# A minibinder against a 4-vinyl reductase domain

The target was the 4-vinyl reductase 4VR domain-containing protein from Myxococcota.

Target sequence: MGEKNEQSGAALATFIVALADNQGIVDKILADANIESIDPETWYDYEWAVAFFYRIERELGKAALTEIGRSMIESALFPPQINSVEVLLGSLDAWFKLNARGPDVGGFTCEFEDEHAAVIENSAWGPCSLNLGVIAGACSRFGVKPLIEHAAGGCQDPGDGRPSTCVYRVSW

Starting binder: GFSDDVAREAYDAVYNNGDDMTPKDVFQLVKPRVAKRDEGDVIMYIMMFFYLFDNGLLPEYPQ

All structures and binding effects described here were computed rather than measured, and experiments might show something different.

## Along helix 3 and into the following loop

The first mutant carried R37G, in the binder's third helix, where the arginine only grazed target V17. Set against the starting design, which served as the template, it was indistinguishable in predicted binding and was not kept. The glycine also had marginal contact with V17, suggesting that the long side chain had contributed little.

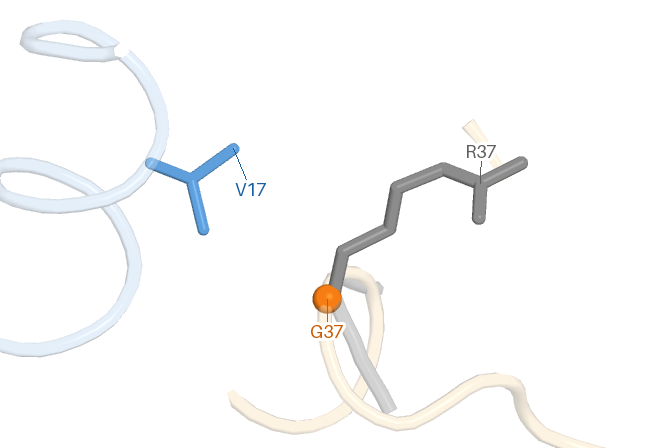
R37G beside target V17, with the old side chain in gray, the new residue in orange and the target in blue. The close-ups each come from a single predicted structure, whose polar contacts are dashed; a bond that most other predictions lack is treated as absent in the text.

D41R replaced a helix 3 aspartate that hydrogen-bonded to target T14 through both backbone and side chain. After this substitution the binder was predicted to bind tighter, and the mutant became the template. The arginine kept the backbone bond, lay against T14 and reached across to hydrogen-bond with the backbone of target S75. The gain may have come from the longer side chain, or from removing a carboxylate, which is costly to shield from water.

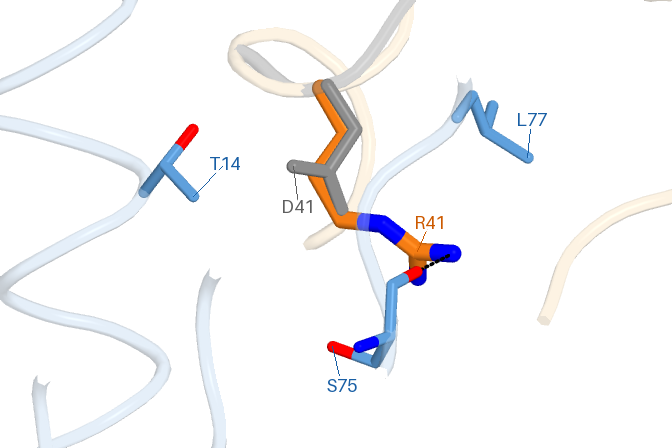
D41R with target T14, S75 and L77.

Farther along the helix, Y51K changed a tyrosine that rested on target A94, W95 and L98. In the model the interaction was disfavoured, so the tyrosine stayed. The lysine still met W95 and L98 but not A94, and binder M47 lost its contact with target L98. A flexible, charged side chain was probably a poor replacement for an aromatic ring on so hydrophobic a patch.

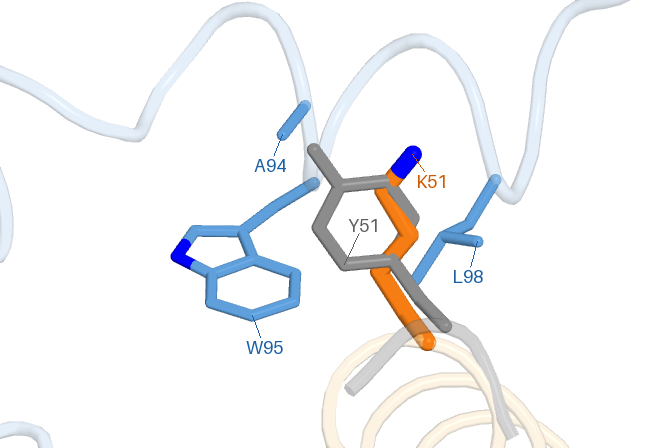
Y51K with target A94, W95 and L98.

L57Q lay in the loop after helix 3, where the leucine brushed target Q81. Compared with the template, the mutant showed much the same computed binding and was set aside. The glutamine found no stable partner on the target, as might be expected of a peripheral position open to solvent.

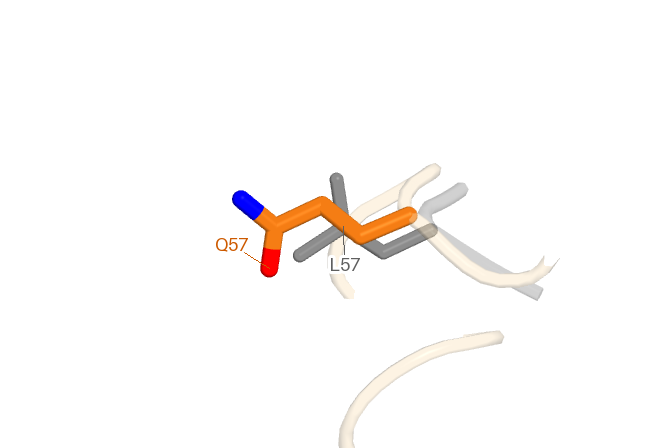
L57Q, with no target residue near enough to be drawn.

R37W put a tryptophan in place of the arginine that skimmed target V17. With this substitution the binder was expected to bind far more loosely, and the template was retained. The tryptophan made only glancing contact with V17, and no contacts changed elsewhere, so they did not explain the size of the loss. The bulky ring may have been hard to accommodate in this part of the helix.

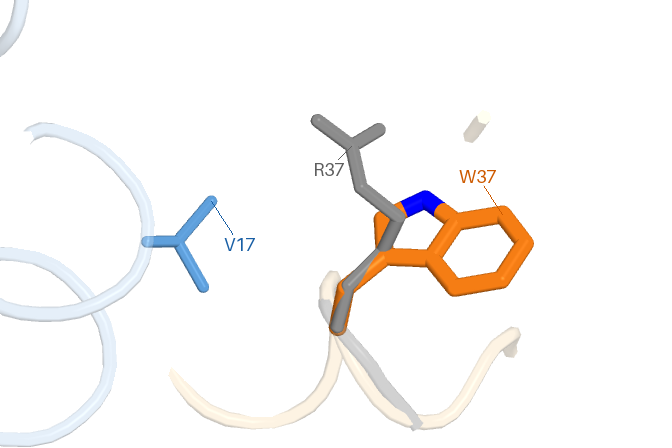
R37W beside target V17.

R37E reversed the charge of the same arginine near target V17. The modelled interaction was essentially unaffected, and R37 remained. Glutamate engaged V17 no more closely than arginine had. Since arginine, glycine and glutamate performed alike, charge seemed unimportant here, and the trouble with tryptophan more likely lay in its shape or hydrophobic bulk.

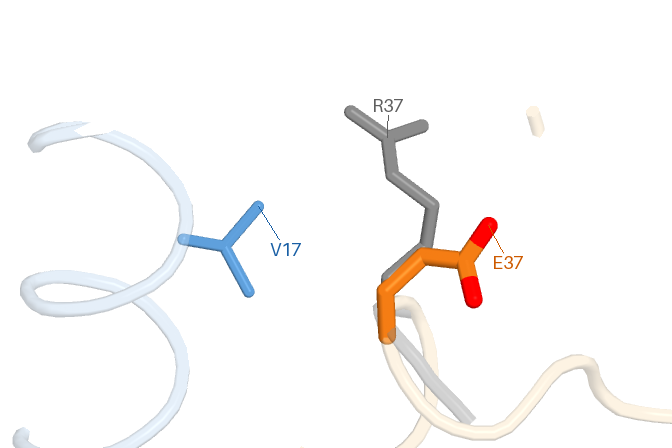
R37E beside target V17.

## Around the target's P79 loop and A10 helix

F49V shortened a helix 3 residue whose phenyl ring sat against target P79. Set against the template, the mutant was superior in predicted binding, and it became the new template, carrying D41R with it. Valine preserved the P79 contact, while Y11, on the binder's first helix, now settled against target P79 and Q81. Among other shifts, binder M44 gained target W95 and binder F2 left target L77. The smaller side chain plausibly made room for Y11 to approach this proline-rich loop.

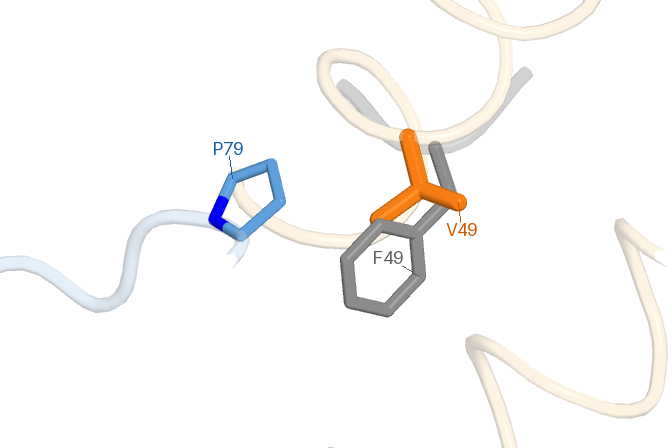
F49V beside target P79.

About a helical turn away, L52T altered a leucine that also leaned on target P79. Afterwards the binder was predicted to bind as before, so the leucine was kept. Threonine scarcely reached P79 and binder Y11 lost that contact, while binder F2 and M44 picked up target L77 and T14, respectively. These small losses and gains may have cancelled.

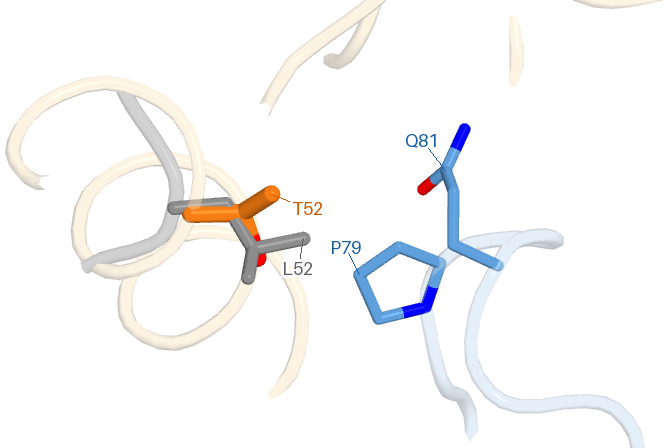
L52T with target P79 and Q81.

M44Q introduced an amide where a helix 3 methionine nestled among target A10, A11, W95 and N99. The computed interaction was neither favoured nor disfavoured, and the template stood. Glutamine gave up W95, retained the other contacts and formed hydrogen bonds to target T14 and N99. Those bonds probably just repaid the cost of taking a polar group out of water.

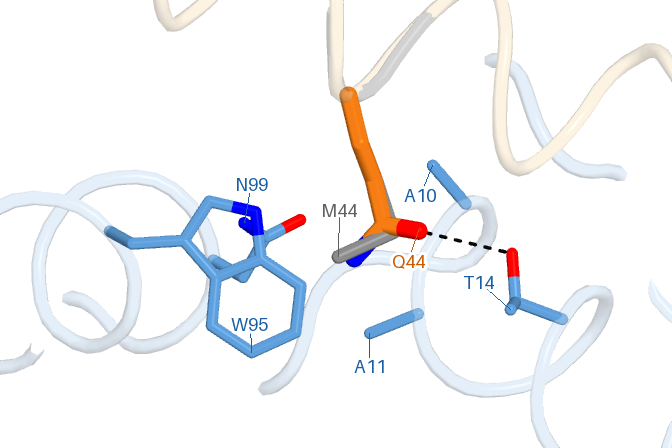
M44Q among target A10, A11, T14, W95 and N99.

V49R exchanged the valine lying against target P79 for arginine. Relative to the template, predicted binding was far inferior, and the valine stayed. Arginine itself still touched P79, but binder Y11 lost its packing against target P79 and P80 and its hydrogen bond to Q81. New contacts from binder F2 to target L77, and from the backbone of binder L57 to target Q81, did not compensate. The long, charged side chain likely displaced Y11, consistent with a preference for something compact at position 49.

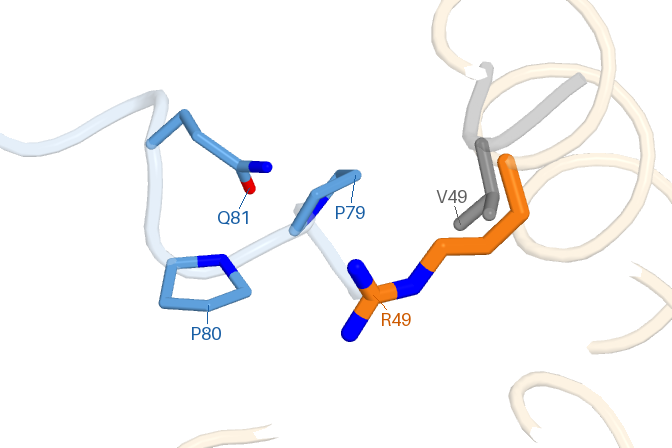
V49R with target P79, P80 and Q81.

I43N replaced a helix 3 isoleucine that fitted against target A10, P40 and E41. The resulting binder was expected to bind about as well as the template and was not taken forward. Asparagine made only faint contact with those residues, and the salt bridge from binder K31 to target E41 disappeared. This side of the interface apparently had some slack.

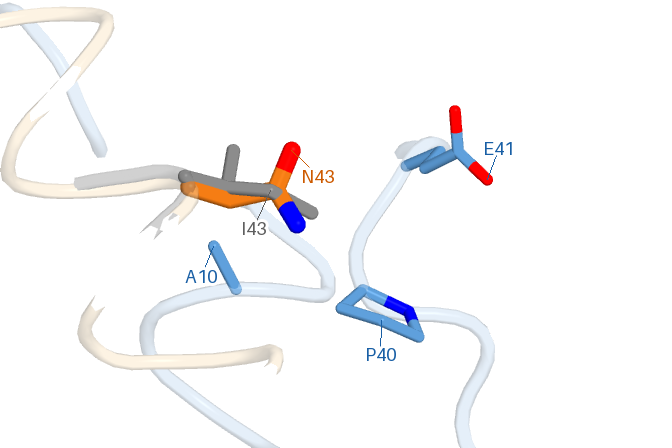
I43N with target A10, P40 and E41.

## The binder's C-terminal loop and the face of helix 3

P59L changed a proline in the binder's C-terminal loop that rested against target Q81. The interaction was largely unaffected in the prediction, and the proline was retained. Leucine only grazed Q81. Elsewhere, binder Y11 lost its packing against Q81, and several helix 3 contacts came or went. Close contact from position 59 therefore seemed dispensable.

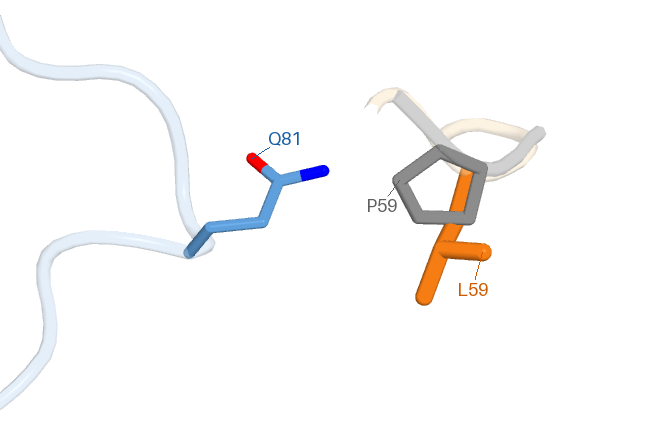
P59L beside target Q81.

In the middle of helix 3, M47L replaced a methionine that touched target W43, L98 and N99. Its modelled binding could not be told apart from that of the template, which remained in place. The shorter, branched leucine held only L98, while binder M44 gained target T14. Methionine's reach to W43 and N99 appeared to add little.

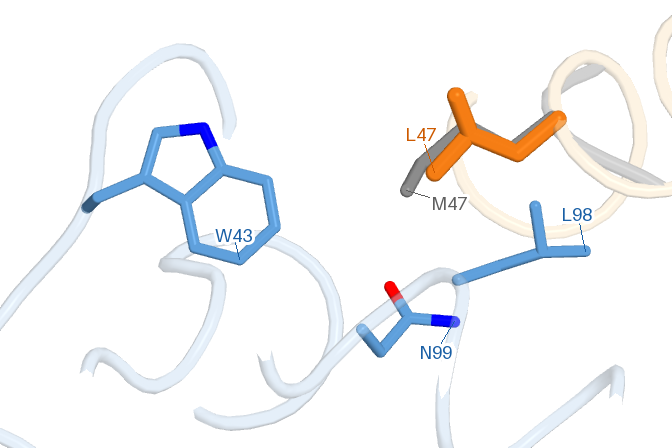
M47L with target W43, L98 and N99.

M47R put a charge at that same methionine site among target W43, L98 and N99. After the substitution, predicted binding was much as before, and methionine was again kept. Arginine lay against L98 and hydrogen-bonded to target S8 and N99. Its aliphatic stem could presumably stand in for methionine while its charged tip found polar partners.

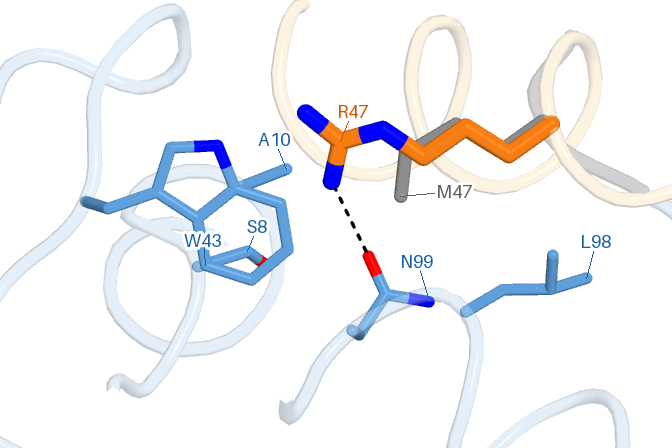
M47R with target S8, A10, W43, L98 and N99.

Back in the C-terminal loop, L58H altered a leucine at the very edge of contact with target Q81. The computed interaction hardly changed, and the mutant was not adopted. Histidine was just as marginal a partner for Q81. Binder L52 gained target I82 and the backbone of binder L57 bonded to Q81, but these additions were apparently too peripheral to matter.

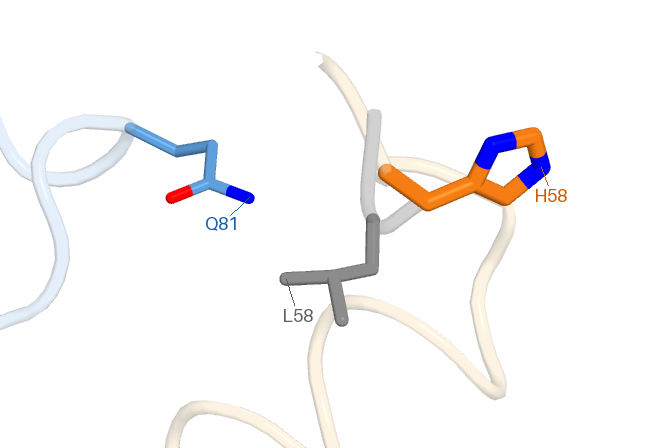
L58H beside target Q81.

R41I removed the arginine whose backbone bonded to target T14 and whose side chain bonded to the backbone of target S75. Set against the template, the mutant was equivalent in predicted binding, so arginine stayed. Isoleucine preserved the T14 bond and traded the S75 bond for hydrophobic contact with target L77. This suggested that the earlier gain from D41R owed more to losing aspartate, or to reaching this region by either means, than to positive charge.

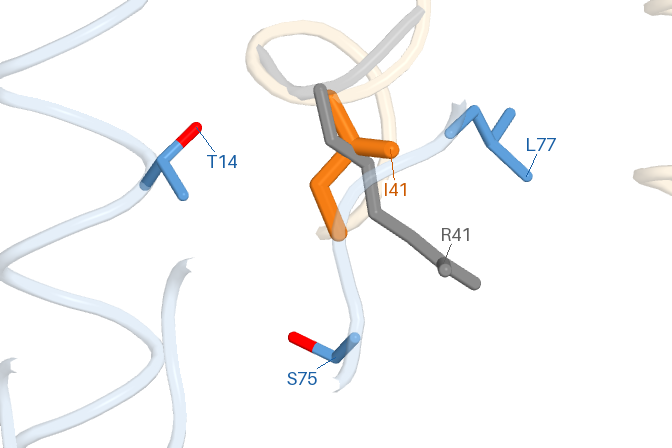
R41I with target T14, S75 and L77.

M48F placed an aromatic ring where a helix 3 methionine lay against target P79 and L98. The binder was expected to bind about as tightly afterwards, and the template was unchanged. Phenylalanine kept those contacts and added target F78, I82, S91 and W95. The largely hydrophobic site seemed to have room for the ring, though the contacts did not explain why broader packing brought no benefit.

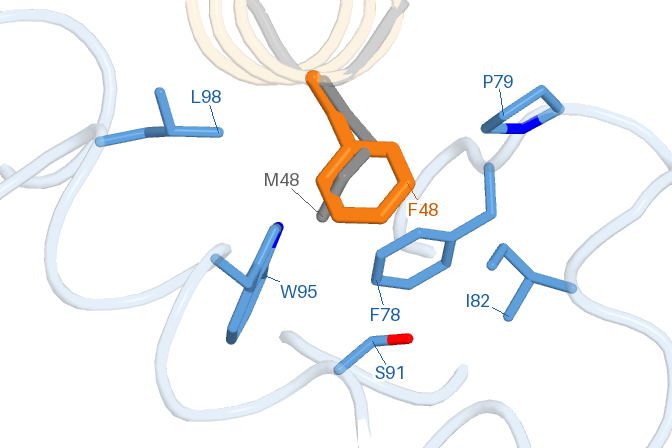
M48F among target F78, P79, I82, S91, W95 and L98.

Y61F took the hydroxyl off a tyrosine in the C-terminal loop that lay against target P80. The modelled interaction was effectively unaltered, and tyrosine was retained. Phenylalanine also sat on P80, implying that the ring was enough for this contact.

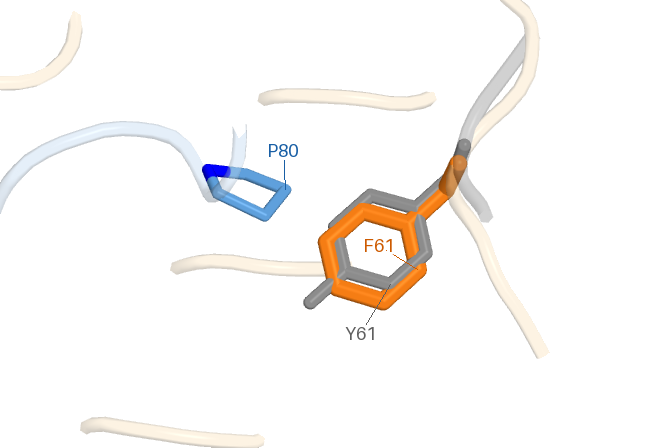
Y61F beside target P80.

## The interface as a whole

The best design carried D41R and F49V, and its predicted binding was far better than that of the starting binder.

Final binder: GFSDDVAREAYDAVYNNGDDMTPKDVFQLVKPRVAKRDEGRVIMYIMMVFYLFDNGLLPEYPQ

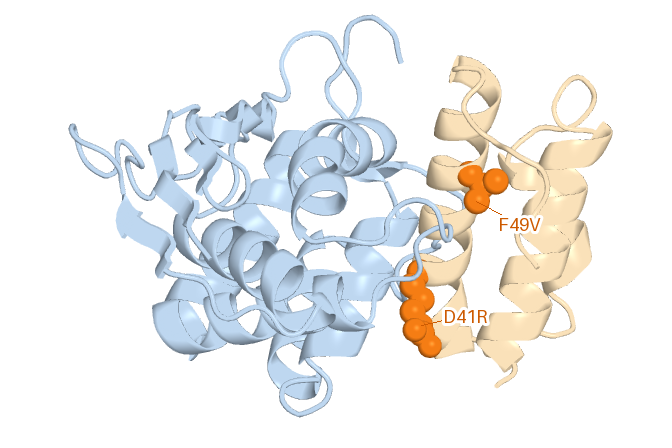
The final complex, with the target in pale blue, the binder in pale orange and the side chains from D41R and F49V as orange spheres.

The predictions favoured a binder that laid a mostly hydrophobic helix across the target. Binder M44, M47, M48 and Y51 covered the target helix from A94 to N99, while binder Y45, M48, V49 and L52 met the target loop around P79, supported by binder Y11 and the C-terminal loop. On the flank, binder F27, Q28 and K31 engaged target E41. Those three, like Y11 and Y45, were never substituted, so their importance rested on modelled contacts alone.

The clearest preferences were for a compact nonpolar residue at binder position 49, probably leaving room for Y11; for arginine or isoleucine at 41, with the backbone bonded to target T14; and for tyrosine over lysine at 51. Positions 44 and 47 accepted polar side chains that found hydrogen-bond partners, 48 accepted an aromatic ring, and 43, 52 and the C-terminal loop tolerated the substitutions tried, all without predicted gain. The predictions argued against aspartate at 41, phenylalanine at 49 and lysine at 51, and most strongly against arginine at 49 and tryptophan at 37.